# Mutational analysis of a minibinder against ribosomal protein eS12

The target was eS12, a protein of the small ribosomal subunit of Dictyostelium discoideum. The site was a largely helical surface with both nonpolar and charged side chains, and the binder was a 71-residue, three-helix design.

Target sequence: MEGDAPVIAANPLEKNTDPMVALQKVIKESLAVQGVARGLHETVKALDKRTARLCVLASNCDEPNFVRLVKALATEHNIPLIEVPDNKALGEWAGLCKLDKDLAARKVVACSTLVIKTFGKESDDYKFLMEYISKQ

Starting binder sequence: QSASEAEERAERMMREFLRFIRETDDEDDDDAYAAEARDRILIQYLNEIMQFMDRNGLFSPRFLRRAARDA

This is the structural model for those sequences.
């Protein structure tokens, strides 16, 4: 009397639900297709020209007038904006690394803002991130 | 200075700032240090514009939309 009882499948609860992790992966996907602009000049240009599809702003940016300008341009042009807590983390995600010097420690260049002009693919992380932003 | 004159000056300053951003070629610059140095200069200029606008009660989304439209 032996039946093959169904084995409980691997728990699907392992899906990623952290929007910051999803953002990291979306930025990496965009970097692979050269779709990321970073820093004040490139960000303002992309927002003003409407080539930006997503704007990412570090909430610990210590330049309040830059923050005011970015938010105003994103609102004016209906560009989605997501805030992240740490500009050094954003710099790492954006691939901003300083050239190592013989006697100097490696430094990460902080990035207060970046824009995605081209998404690399419509991954599950991309879809999750877009839904998260739409509910803000 | 009259309020109208201050508003015209602020609009011109912001329009010139946005035009400079739009017309300056930065697409080939992969050097994060050079890009950071240029951004610091631009933020200094932006701060002057915003300070002028704040002293005169001028910053609003409507004002920015007008300046962006012309640049």
């Amino acid at each position: 009397m032996e039946g093959d009882a169904p084995v409980i499948a691997a728990n699907p609860l392992e899906k990623n639900t952290d929007p910051m992790v999803a953002l990291q992966k979306v930025i990496k996907e965009s970097l692979a297709v050269q779709g990321v602009a970073r820093g004040l000049h490139e960000t303002v240009k992309a927002l003003d020209k409407r080539t930006a599809r997503l704007c990412v702003l570090a909430s610990n940016c210590d330049e309040p007038n830059f923050v005011r300008l970015v938010k105003a341009l994103a609102t004016e042009h209906n560009i989605p904006l997501i805030e992240v807590p740490d500009n050094k983390a954003l710099g790492e995600w954006a691939g901003l690394c300083k050239l190592d010097k013989d006697l100097a420690a490696r430094k990460v260049v902080a990035c207060s803002t970046l824009v995605i002009k081209t998404f690399g693919k419509e991954s599950d992380d991309y879809k999750f991130l877009m839904e998260y932003i739409s509910k803000q | 200075q009259s309020a109208s004159e201050a508003e015209e000056r602020a609009e011109r300053m912001m329009r010139e700032f946005l035009r400079f951003i739009r017309e300056t070629d930065d697409e080939d610059d992969d050097d994060a240090y050079a890009a950071e140095a240029r951004d610091r200069i631009l933020i200094q200029y932006l701060n002057e514009i915003m300070q002028f606008m704040d002293r005169n009660g001028l910053f609003s989304p409507r004002f920015l939309r007008r300046a962006a439209r012309d640049a």

On the target, the site centred on the helical stretches L40–K49 and N65–H77, with E63 in a nearby loop. All structures, and all gains or losses in binding, were computed rather than measured. Each round mutated the running best, initially the starting binder.

## 1. D39→K and M50→K

With D39→K and M50→K, both in helix 2, the binder was predicted to bind worse. D39 had hydrogen-bonded to the backbone of target L40 and H41, whereas lysine only rested against L40. M50 had packed against target N65, R68 and L69; K50 kept N65 but brought a positive charge near R68. Both the lost bonds and the repulsion may have contributed.

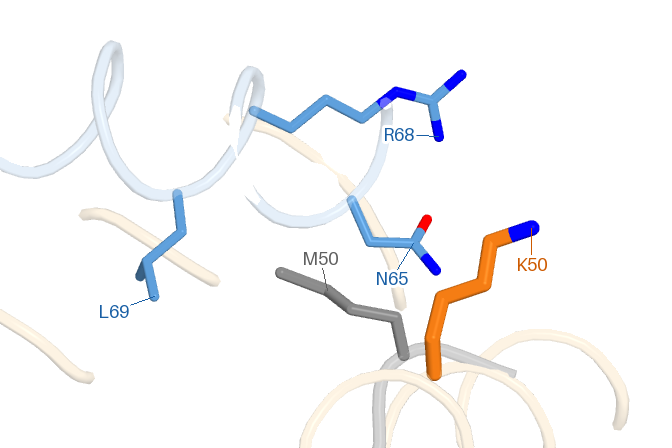
M50→K near target N65, R68 and L69, with the old side chain gray, the new one orange and target residues blue. The close-ups each come from a single predicted structure, whose polar contacts are dashed; the text goes by what most predictions agree on, which may be fewer bonds.

## 2. F17→E and D26→E

When F17→E and D26→E were applied, predicted binding fell sharply. The variant could not be placed reliably, so its contacts were unknown. F17, in helix 1, had only grazed target L69, and a charge there may have disturbed the binder's own packing. Loop residue D26 had formed a salt bridge with target K45 while lying near the like-charged E42.

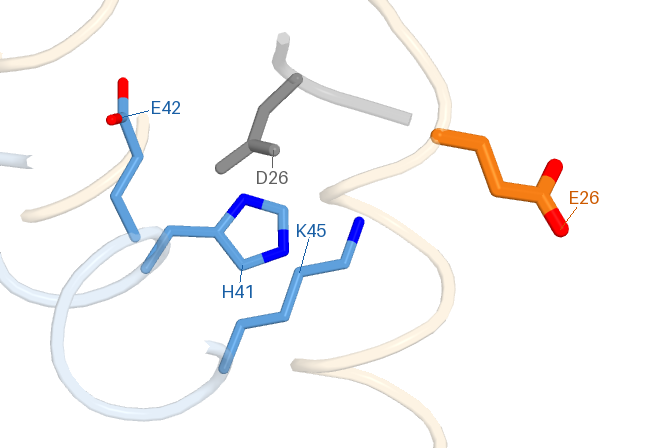
D26→E near target H41, E42 and K45, with the variant superimposed on the earlier design's pose.

## 3. F20→I and D29→N

Between the running best and the F20→I, D29→N variant, the prediction favored neither. Neither original residue had a persistent target contact. I20, in helix 1, merely brushed target H41, and loop residue N29 gained no partner, consistent with peripheral positions.

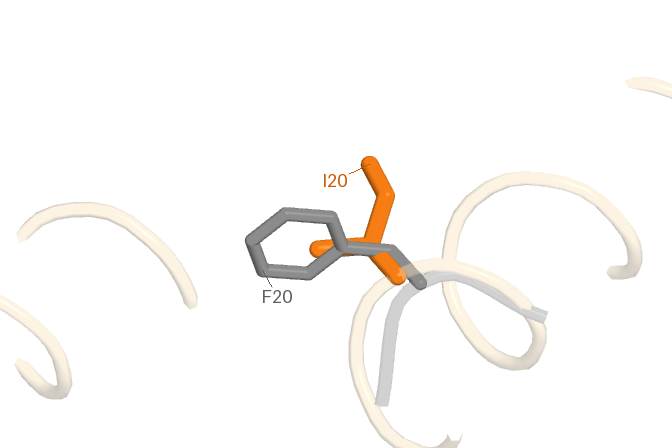
F20→I, with no target residue near enough to be drawn.

## 4. L18→V and R22→Q

After L18→V and R22→Q in helix 1, modelled binding moved downward. L18 had skimmed target V44, while V18 packed against D48. The salt bridge from R22 to target D48 became a neutral hydrogen bond, plausibly a poorer match for an acid. Binder D39 also lost its bond to the target H41 backbone.

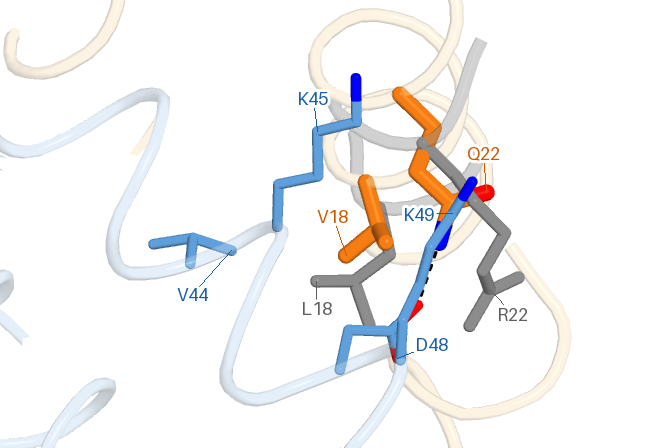
R22→Q and L18→V near target V44, K45, D48 and K49.

## 5. D26→S and I43→L

The binder with D26→S and I43→L was expected to bind more tightly than the running best. Serine gave up the salt bridge to target K45 but stayed against H41 and hydrogen-bonded to E42, probably relieving the repulsion between two acids. In helix 2, L43 retained target L40 and E63 but lost F66. Their contributions were not separated, and both mutations were carried forward.

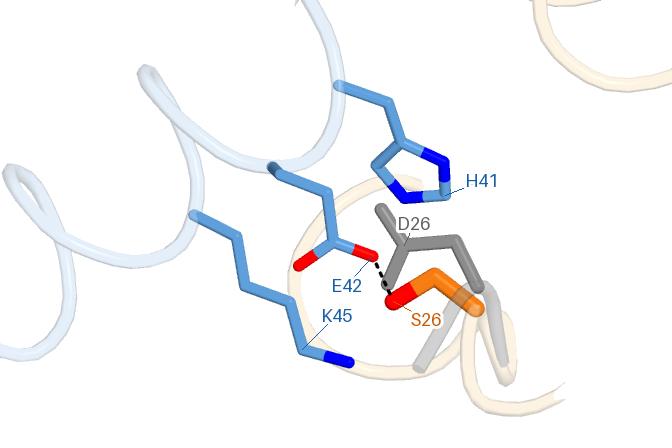
D26→S near target H41, E42 and K45.

## 6. L64→F and A68→I

L64→F and A68→I, in helix 3, left predicted binding essentially as it was. F64 sat on target A72, as leucine had. A68 had scarcely reached the target, whereas I68 packed against its A72, L73 and E76. This added contact brought no net gain, and neither mutation was kept.

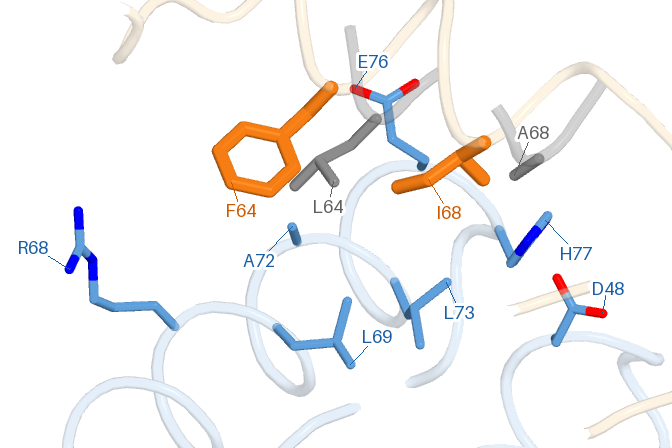
A68→I and L64→F near target D48, R68, L69, A72, L73, E76 and H77.

## 7. I21→M and S26→V

With I21→M and S26→V, the binder was computed to bind less well. In helix 1, M21 preserved the main-chain hydrogen bond to target H41 and packing on H41 and V44, but exchanged K45 for L40. V26 touched target H41 and E42 without a hydroxyl to bond to E42, a possible cost beside a charged group.

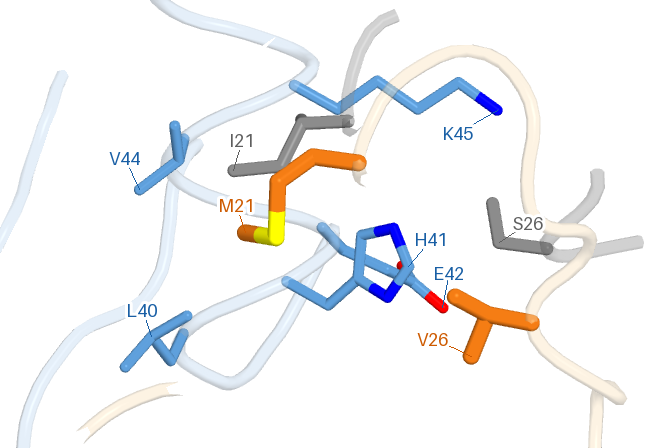
I21→M and S26→V near target L40, H41, E42, V44 and K45.

## 8. D29→W and L64→E

When D29→W and L64→E were introduced, predicted binding went down. W29 removed a negative charge near target E42 and packed against target R38. E64 remained on target A72 and gained a salt bridge to R68, while binder M50 lost target L69. Placing a carboxylate against nonpolar A72 may have cost more than the bridge returned.

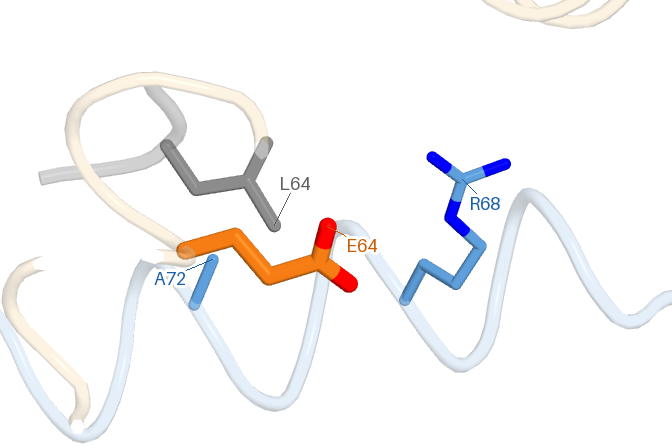
L64→E near target R68 and A72, with the old binder superimposed on the new pose.

## 9. L43→R and L46→F

Of the running best and the L43→R, L46→F variant, the better predicted binder was the running best. R43 formed a salt bridge with target E63 and touched F66, but left L40. In the same helix, F46 kept leucine's target partners, N65, F66 and L69. Binder D39 lost its packing and backbone bond to target L40, suggesting that the bulkier pair had displaced helix 2.

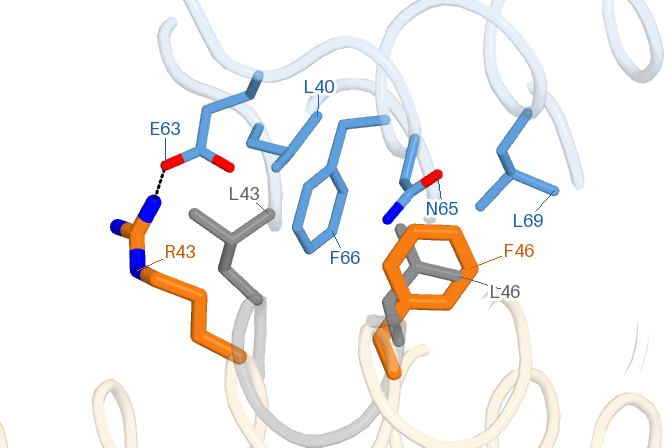
L46→F and L43→R near target L40, E63, N65, F66 and L69.

## 10. L18→R and L46→M

Following L18→R and L46→M, modelled binding moved far downward. Position 18 went from marginal contact to a salt bridge with target D48, and M46 retained target N65, F66 and L69. However, binder D39 lost its bonds to the target L40 and H41 backbone, and the main chain of binder T24 switched from target K45 to H41. This rearrangement may have outweighed the new bridge.

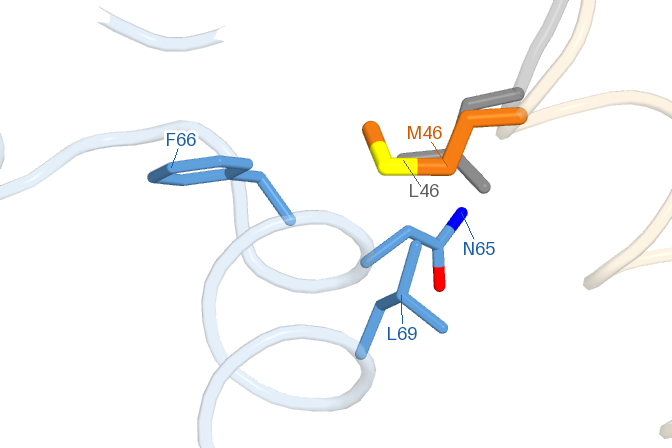
L46→M near target N65, F66 and L69.

## 11. F59→H and L64→F

The binder with F59→H and L64→F was expected to bind about as tightly as the running best, and was not adopted. Loop residue 59 lost its packing against target R68, F64 remained on target A72, and binder L18 gained target L73. The contact made by F59 thus appeared dispensable.

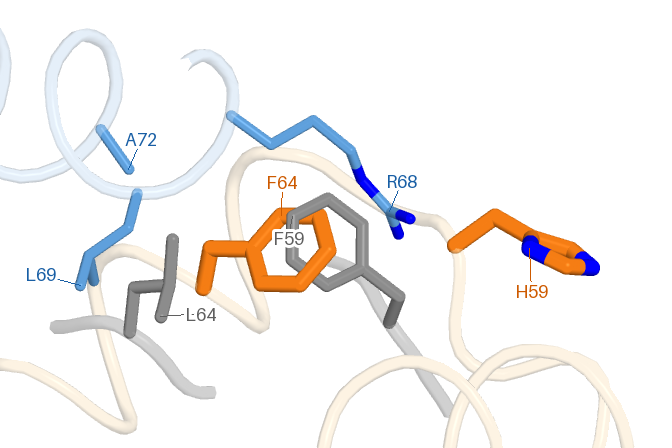
L64→F and F59→H near target R68, L69 and A72.

## 12. A32→P and A68→I

The computed effect of A32→P and A68→I was to boost binding. I68 replaced alanine's glancing contacts with packing against target L69, A72, L73 and E76, a largely nonpolar patch suited to isoleucine. Position 32 had no lasting target contact before or after, although proline may have stiffened the start of helix 2. Because A68→I had given no gain alongside L64→F, it could not be credited alone. Both mutations were carried forward.

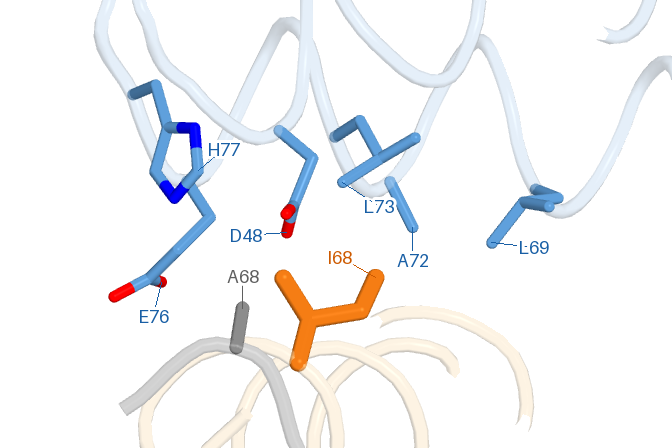
A68→I near target D48, L69, A72, L73, E76 and H77.

## 13. E36→Q and L64→F

With E36→Q and L64→F, the binder was predicted to bind worse. Q36, in helix 2, gained only a faint contact with target V109. L64 had by now packed against both target R68 and A72, but F64 held only A72, and binder R65 lost target A72 and T75. The ring, tolerated earlier, may have fitted poorly once I68 was present.

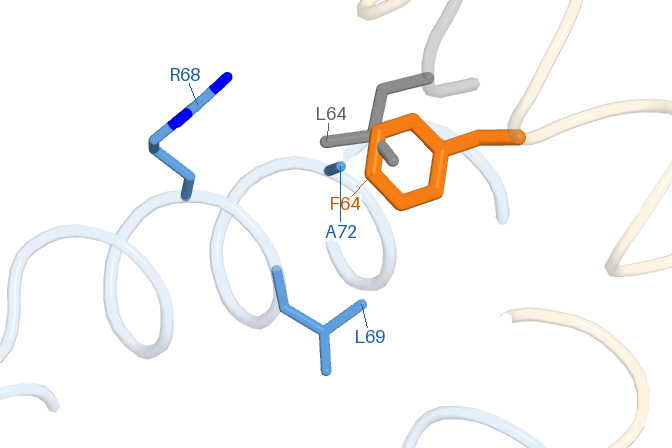
L64→F near target R68, L69 and A72.

## 14. R22→Q and R65→Y

When R22→Q and R65→Y were applied, computed binding declined. Q22 hydrogen-bonded to target D48 and the K45 backbone but could not form a salt bridge. In helix 3, Y65 merely packed against target E76, losing arginine's bridge to it and contacts with A72 and T75. Both target acids probably preferred a positive partner.

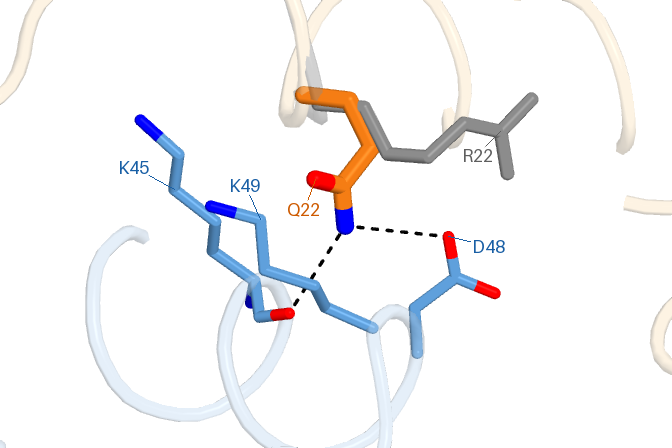
R22→Q near target K45, D48 and K49.

## 15. L18→R and I21→H

Between the running best and the L18→R, I21→H variant, the prediction favored the running best by a wide margin. H21 retained target H41, V44 and K45 and hydrogen-bonded to H41, but put a polar ring against nonpolar V44. R18 bridged to target D48, while binder R22 lost D48 and K49, suggesting competition for one acid. Both R18 variants had large predicted losses, though neither isolated that mutation.

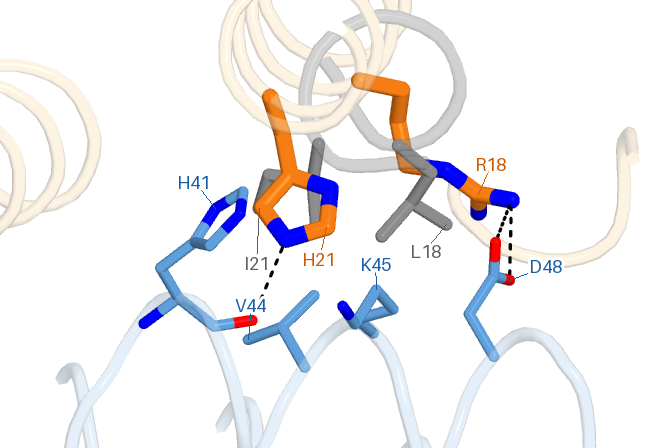
I21→H and L18→R near target H41, V44, K45 and D48.

## 16. M14→F and R69→G

After M14→F and R69→G, modelled binding moved downward. In helix 1, F14 packed against target L69, as methionine had. Glycine removed the salt bridge from binder R69 to target E76 and may have loosened the end of helix 3, since binder L64 and R65 also lost contacts.

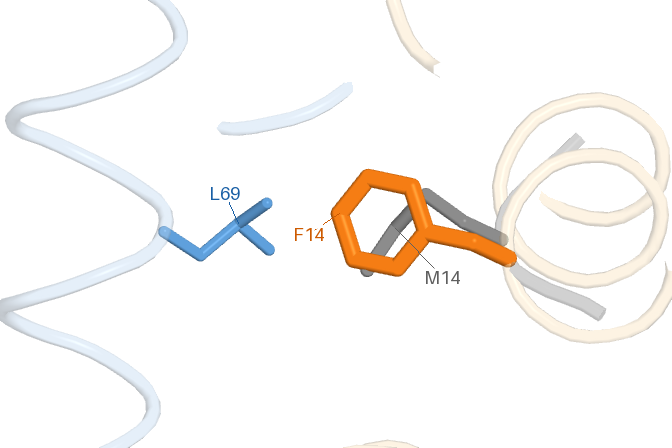
M14→F near target L69.

## 17. S26→Q and L64→A

The binder with S26→Q and L64→A was expected to bind less tightly than the running best. Q26 stayed against target H41 and added a hydrogen bond to it, so its own contacts did not explain the decline. A64 lost target R68 and hardly reached A72, suggesting that alanine was too short.

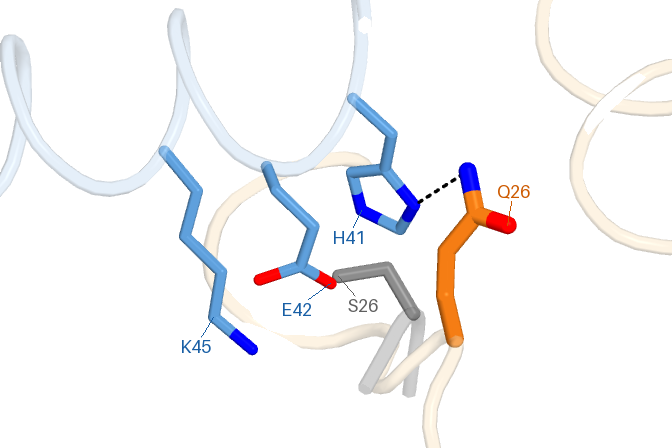
S26→Q near target H41, E42 and K45.

## Final design and requirements of the site

The best design overall came from round 12. It carried D26→S, A32→P, I43→L and A68→I, and was predicted to bind far better than the starting binder, with a confidently modelled interface.

Final binder sequence: QSASEAEERAERMMREFLRFIRETDSEDDDDPYAAEARDRILLQYLNEIMQFMDRNGLFSPRFLRRAIRDA

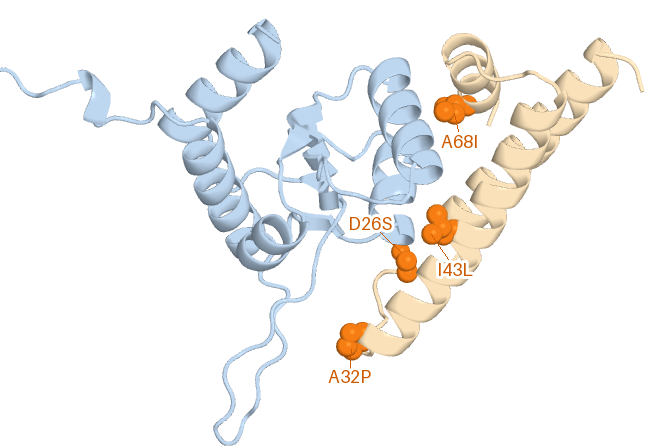
The final complex, with the target pale blue, the binder pale orange and side chains that differ from the start as orange spheres.

Because mutations were tested in pairs, preferences at single positions remained inferences. The predictions favored aliphatic side chains along the target's nonpolar surface: binder I21 against target H41 and V44, L42 and L43 against L40, L46 against F66 and L69, M50 against L69, L64 against A72, and I68 against L69, A72 and L73.

Around these, they favored binder D39 bonding to the target L40 and H41 backbone, and a small, neutral, polar residue at binder position 26. They also favored complementary charges, with binder R22 facing target D48, and binder R65 and R69 facing target E76. Binder N47 and D54 paired with target N65 and R68, respectively, but were never varied.

The predictions disfavored variants with an acid at binder position 26 near target E42, a lysine beside target R68, or a second arginine competing for target D48. Replacing binder I21 or L46, or putting charge at binder positions 17, 43 or 64, also accompanied predicted losses. No variant that gained a salt bridge at a mutated position improved predicted binding, which argued for preserving the nonpolar packing and backbone hydrogen bonds first.